# Substitutions in a minibinder against Exiguobacterium phosphoribulokinase

The binder covers a surface of Exiguobacterium phosphoribulokinase where exposed leucines lie among serines and a histidine, beside loops bearing aspartates and a proline. All structures and changes in binding described here are computed, and none has been measured.

Target sequence: MNDLIDYIVDEVGQERHTVIGISGHGGAGKTTFADALRARLGDVNYINTDPYITDSMLRKSAMLDYTADGQTHHYKMTACHPSAHHLLSLERDVRMVREGIGFYTIDVPYLERTWIDPAKRITIIEGMSVAFLEPHYFDVSVYLYTDSDTEFARRSVRDIQERGMDLGYLKASHDERRFQYELFMHPHREKFQTVVSTSDNVWTIERSPQKNRSS

Starting binder, 69 residues: GEEVEIKLTLDEMKYLVDILAPRIVEVLKILVKPNPDSGYTYEDAQEDQYELLEIYYRLKREIKKAEEQ

Binder helix 1 lies across target Leu58, Ala62 and Leu64. Helix 2 runs from target Leu88 and His86, past Asp55, to the loop holding Asp107 and Pro109. Each variant is made from the parent, the best design so far, and all substitutions are in the binder.

## 1. Q49E, Y50Q, L53Q

Together, Q49E, Y50Q and L53Q in helix 2 leave predicted binding about unchanged and are not kept. Position 49 trades a hydrogen bond to the target Ser83 backbone for bonds to Thr54 and His86. Binder Gln50 loses target His86 but bonds to Ser89, while binder Gln53 stays against that histidine. New polar contacts may offset lost nonpolar surface.

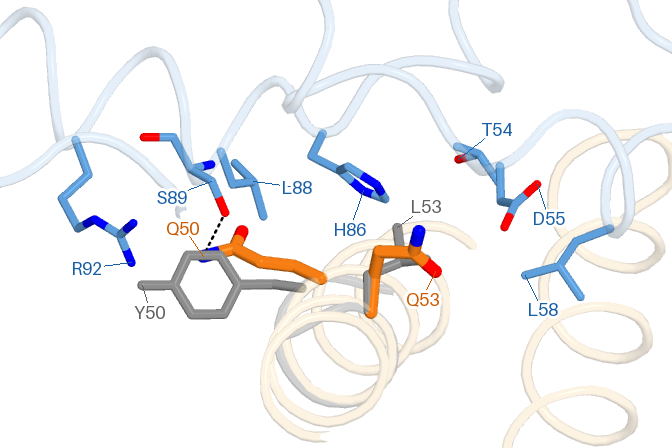
Y50Q and L53Q, with old side chains gray, new ones orange, and target residues including His86, Leu88 and Ser89 blue. Here and below, any dashes link polar atoms that lie close in one sampled model; only those that persist from model to model count as bonds in the text.

## 2. R61K

R61K in helix 2 is predicted to strengthen binding and enters the parent. Lysine keeps the salt bridge to target Asp107 and also rests against that residue, suggesting that its slimmer charged group fits this loop better.

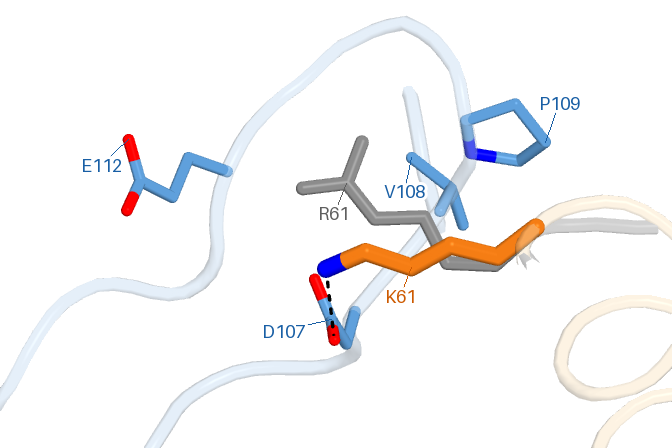
R61K beside target Asp107, Val108 and Pro109.

## 3. Q49M

Q49M underperforms in silico and is discarded. The parent's Gln49 hydrogen-bonds to target Thr54 and the Ser83 backbone and lies against His86. Methionine only grazes the histidine, and its nonpolar side chain probably suits these polar surroundings poorly.

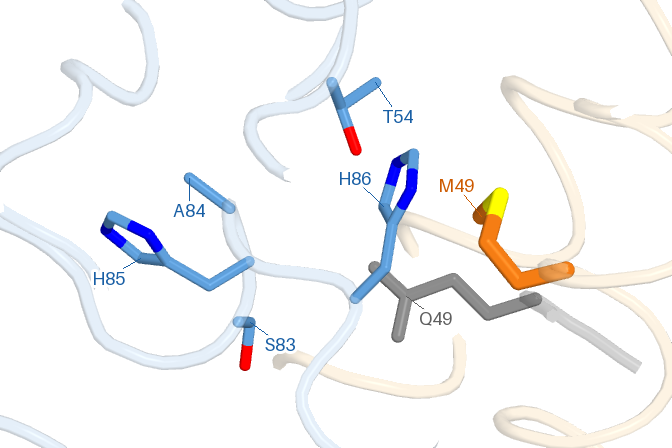
Q49M near target Thr54, Ser83 and His86.

## 4. Q49L

With Q49L, the modelled interface deteriorates, so the parent stands. Leucine cannot make glutamine's side-chain hydrogen bonds and merely brushes target Thr54 and Ser83. Binder Tyr56 also loses its hydrogen bond to target Asp55.

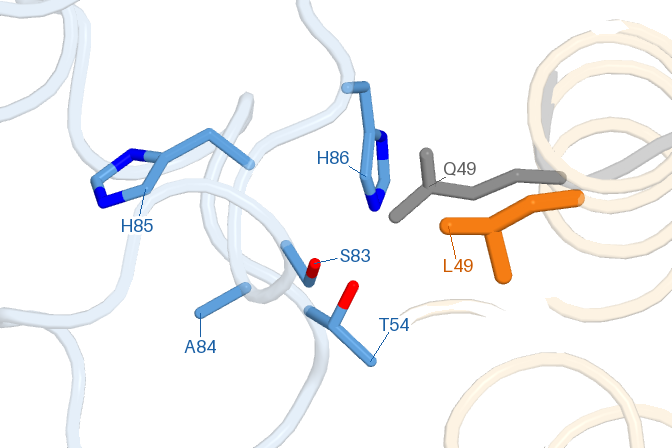
Q49L near target Thr54, Ser83 and His86.

## 5. V32A

V32A in helix 1 is predicted to boost binding and is carried forward. Valine's contact with target Leu64 gives way to hydrogen bonds from the backbone of binder Ala32 and Leu31 to target Ser83. The smaller side chain may let the helix settle closer.

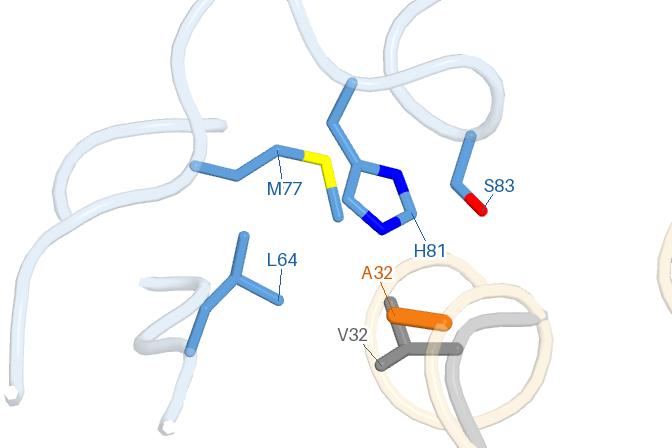
V32A among target Leu64, Met77, His81 and Ser83.

## 6. K61H

K61H brings a predicted loss and is dropped. The salt bridge to target Asp107 disappears, leaving only glancing contact with that loop. Histidine is shorter than lysine and mostly neutral, which likely makes it a poorer partner for a carboxylate.

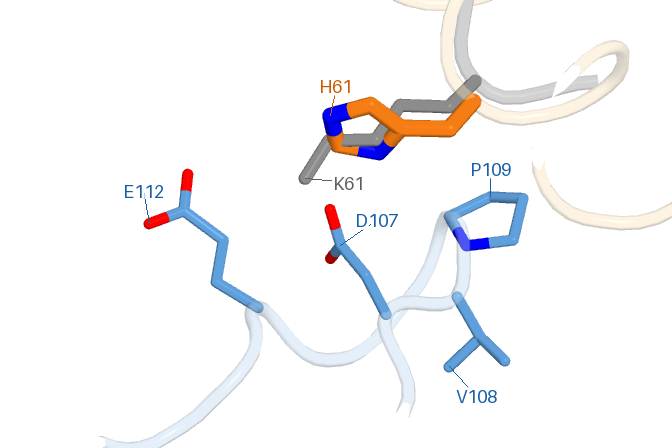
K61H beside target Asp107, Val108 and Pro109.

## 7. V25K, Q46V, E47D

The combination of V25K, Q46V and E47D is predicted to diminish binding and is not kept. In helix 1, Val25 contacts target Leu58, Ser61 and Ala62, whereas lysine retains only Leu58. Positions 46 and 47 meet target Leu88 much as before. A charge on a largely nonpolar patch is a plausible cause, though V25K is not tested alone.

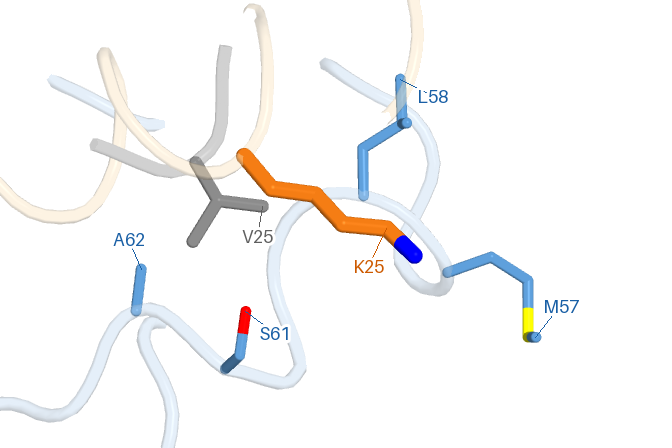
V25K near target Leu58, Ser61 and Ala62.

## 8. L20I

L20I in helix 1 is neutral in silico, and the parent stands. Neither isomer holds a lasting contact with the target, consistent with a position outside the interface.

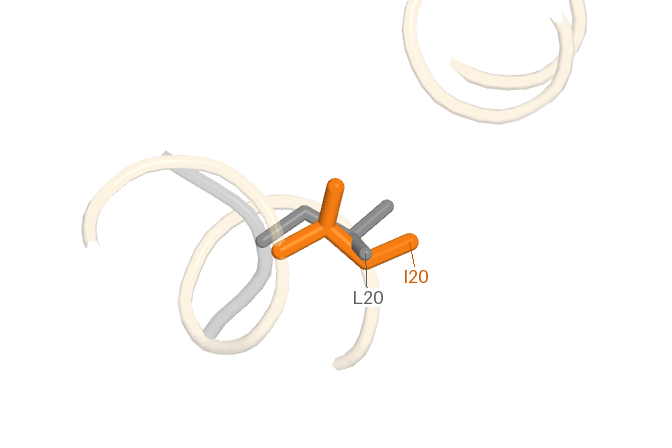
L20I, with no target residue near enough to draw.

## 9. K60G

The modelled interface improves with K60G in helix 2, which is retained. Lysine only skims target Asp55 and Pro109, and glycine only the latter, but binder Tyr57 now rests against that proline. Removing the side chain may ease the loop's approach, despite glycine's usual cost to helix stability.

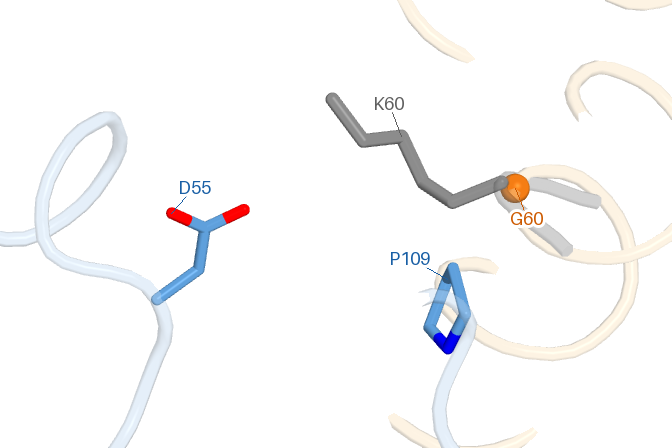
K60G near target Asp55 and Pro109.

## 10. A32M

A32M produces a large predicted loss and is discarded. Methionine reaches target Ala62, Leu64 and Met77 but gives up the backbone hydrogen bond to Ser83. Binder Leu28 and Lys29 lose target Met77 and Ala62, respectively, suggesting that the added bulk displaces helix 1.

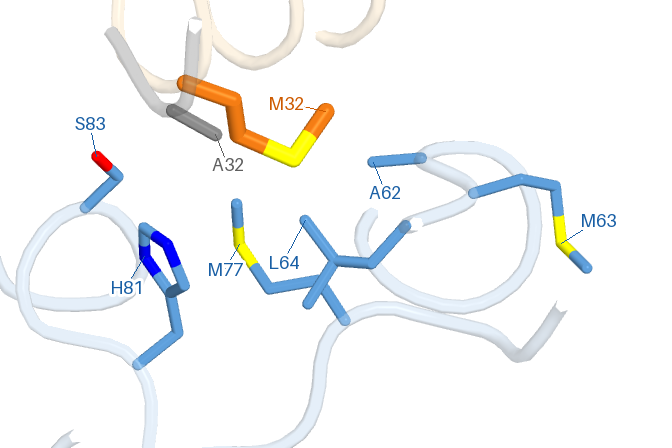
A32M among target Ala62, Leu64, Met77 and Ser83.

## 11. E47D

Predicted binding holds level with E47D in helix 2, which is not adopted. Both acidic side chains sit at the fringe of target Leu88. This substitution alone therefore seems unlikely to explain variant 7.

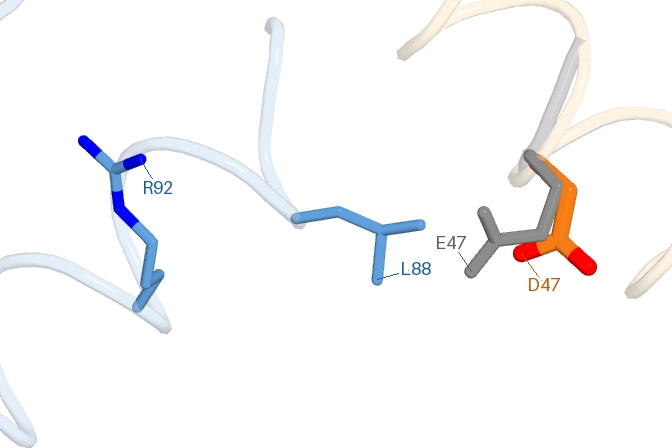
E47D near target Leu88 and Arg92.

## 12. Y50Q

Y50Q alone is predicted to weaken binding, so tyrosine stays. Glutamine retains target Leu88 and Ser89 and adds a hydrogen bond to the serine, but loses His86. The broad ring probably covers this patch better. In variant 1, the accompanying substitutions or the different parent may have masked that cost.

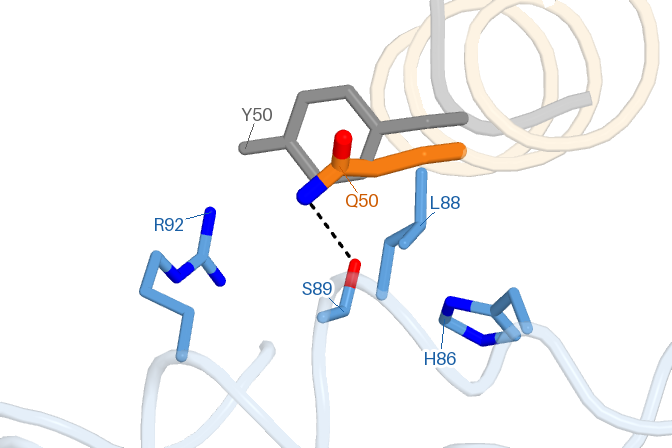
Y50Q beside target His86, Leu88 and Ser89.

## 13. L53M

L53M underperforms the parent in silico and is dropped. Leucine contacts target His86, while methionine also reaches Thr54 and Leu58. These added contacts do not explain the result.

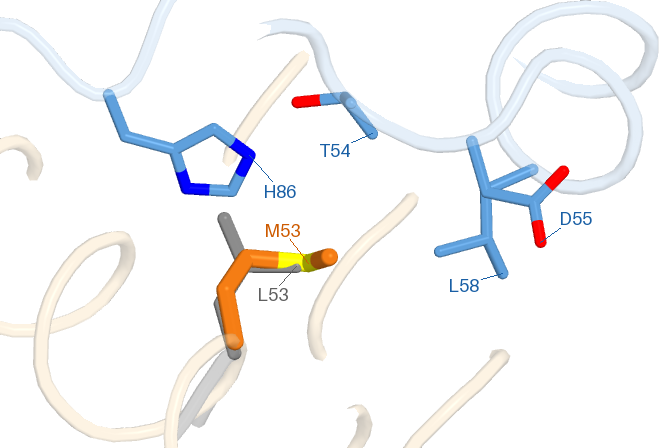
L53M among target Thr54, Leu58 and His86.

## 14. E47V, Y57F, K61R

With E47V, Y57F and K61R, the modelled interface deteriorates sharply, and the parent stands. Lacking a hydroxyl, binder Phe57 loses the hydrogen bond to the target Asp55 backbone and shifts from Pro109 toward His86 and Ile106. Binder Tyr56 also lets go of target Asp55. Arginine preserves the salt bridge at position 61, and position 47 remains peripheral. Disruption around target Asp55 may be responsible, but the substitutions' shares cannot be separated.

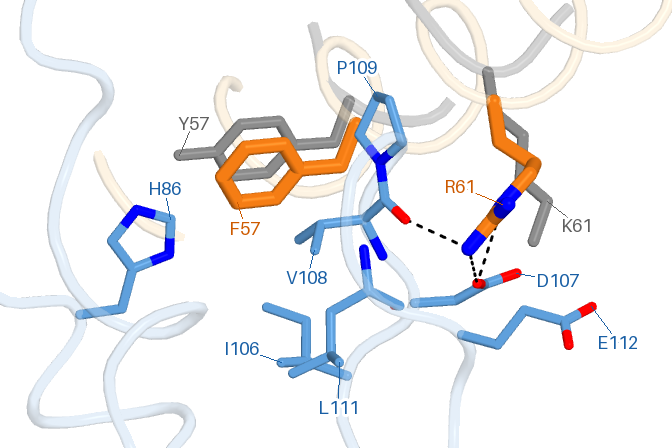
Y57F and K61R near target His86, Ile106, Asp107 and Val108.

## 15. K7E, Q46L, Q49N

K7E, Q46L and Q49N together yield a predicted gain, and all are carried forward. Position 7, in a binder loop, has no stable target contact before or after. Position 46 loosens its hold on target Leu88, and position 49 loses hydrogen bonds to the target backbone at Ser83 and His85. Binder Ala32 also loses its bond to target Ser83. The contacts do not account for the gain, and no single substitution can be credited.

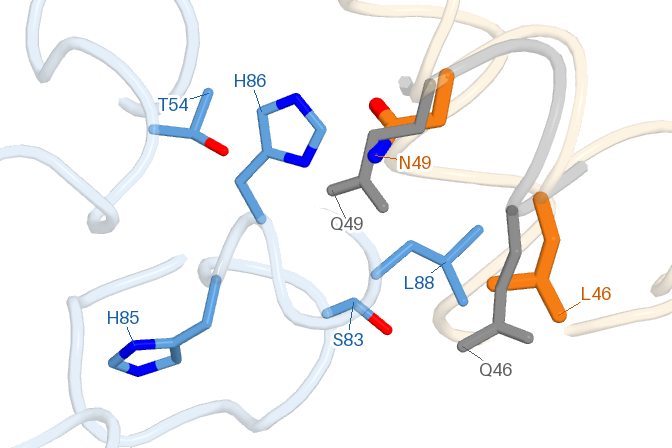
Q49N and Q46L near target Ser83, His85 and Leu88.

## 16. L28W, E54V, K64I

Combining L28W, E54V and K64I is predicted to diminish binding greatly, and none is kept. In the parent, Leu28 lies against target Thr54 and Ala62, Glu54 grazes target His86, and Lys64 bonds to the target Pro109 backbone. The variant cannot be placed reliably on the target, so crowding by tryptophan or loss of the lysine bond remains conjecture.

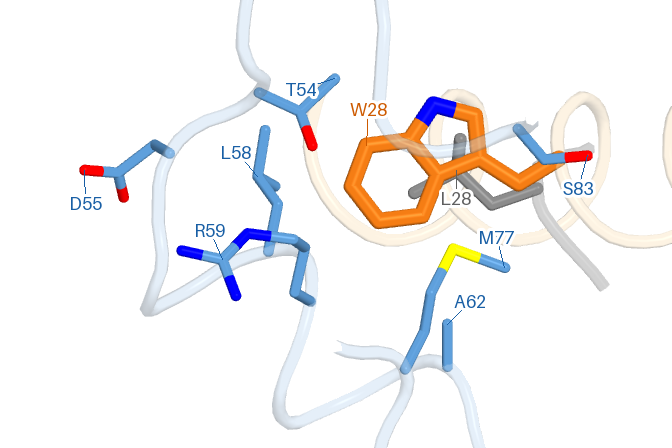
L28W with target Thr54, Leu58, Ala62 and Met77.

## 17. E47M

E47M makes no appreciable difference to predicted binding and is not adopted. Glutamate has no persistent target partner in this parent, and methionine only brushes target Leu88, as expected at the interface rim.

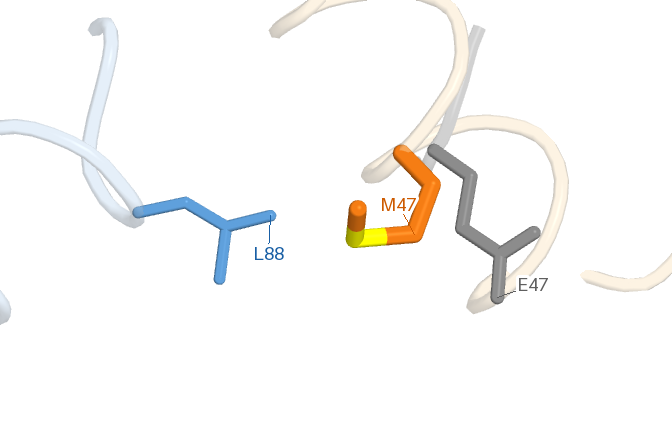
E47M near target Leu88.

## 18. K29I, A32V, G60N

The variant with K29I, A32V and G60N underperforms by a wide margin in silico and is discarded. Position 29 still contacts target Ala62, and position 60 still skims target Pro109, but binder Lys61 loses target Val108. Valine presses against target Leu64, which alanine only grazes. Renewed bulk at positions 32 and 60 would fit the earlier results, although neither is isolated here.

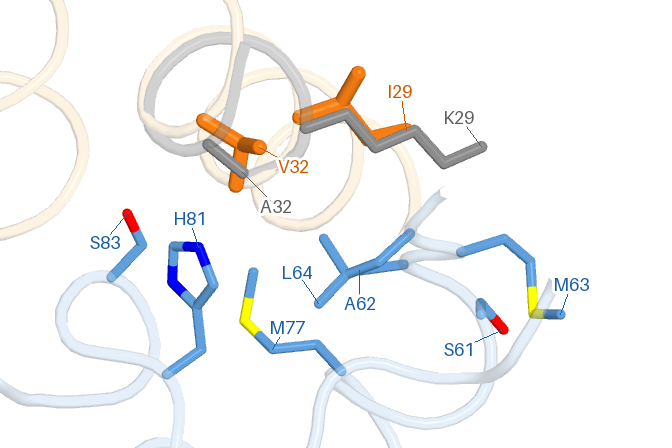
A32V and K29I near target Ala62, Leu64 and Ser83.

## What the target wants from a binder

Variant 15 is the best design overall and far outperforms the start in silico, with a confidently modelled interface. It carries K7E, V32A, Q46L, Q49N, K60G and R61K.

Final sequence: GEEVEIELTLDEMKYLVDILAPRIVEVLKILAKPNPDSGYTYEDALEDNYELLEIYYRLGKEIKKAEEQ

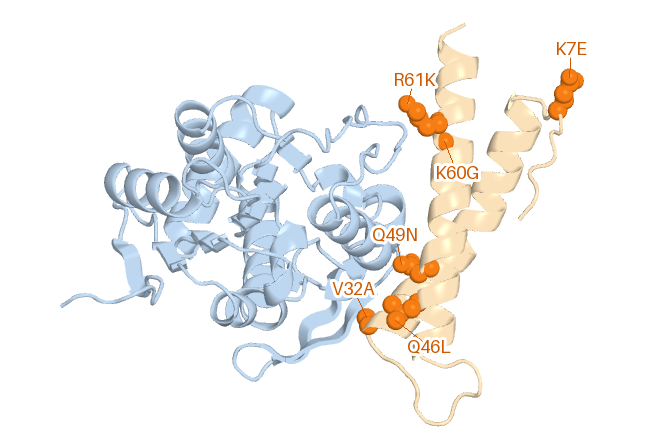
The final complex, with the target pale blue, the binder pale orange and side chains that differ from the start as orange spheres.

On binder helix 1, the predictions favor nonpolar Ile24, Val25 and Leu28, with Lys29 alongside, over the target's Leu58 and Ala62 patch. On helix 2, they favor aromatic Tyr50 and aliphatic Leu53 against target His86, with the tyrosine also bonding to target Arg92. Binder Tyr56 and Tyr57 supply rings and hydrogen bonds around target Asp55. Lysine is the best partner tried at position 61 for target Asp107, and binder Lys64 bonds to the target Pro109 backbone.

The predictions also favor small residues at binder positions 32 and 60, while positions 20 and 47 tolerate the single substitutions tried. They disfavor bulk at 32, nonpolar residues at 49, methionine at 53 and histidine at 61. Evidence against a charge at 25 or loss of the hydroxyl at 57 is weaker, because it comes only from combined substitutions.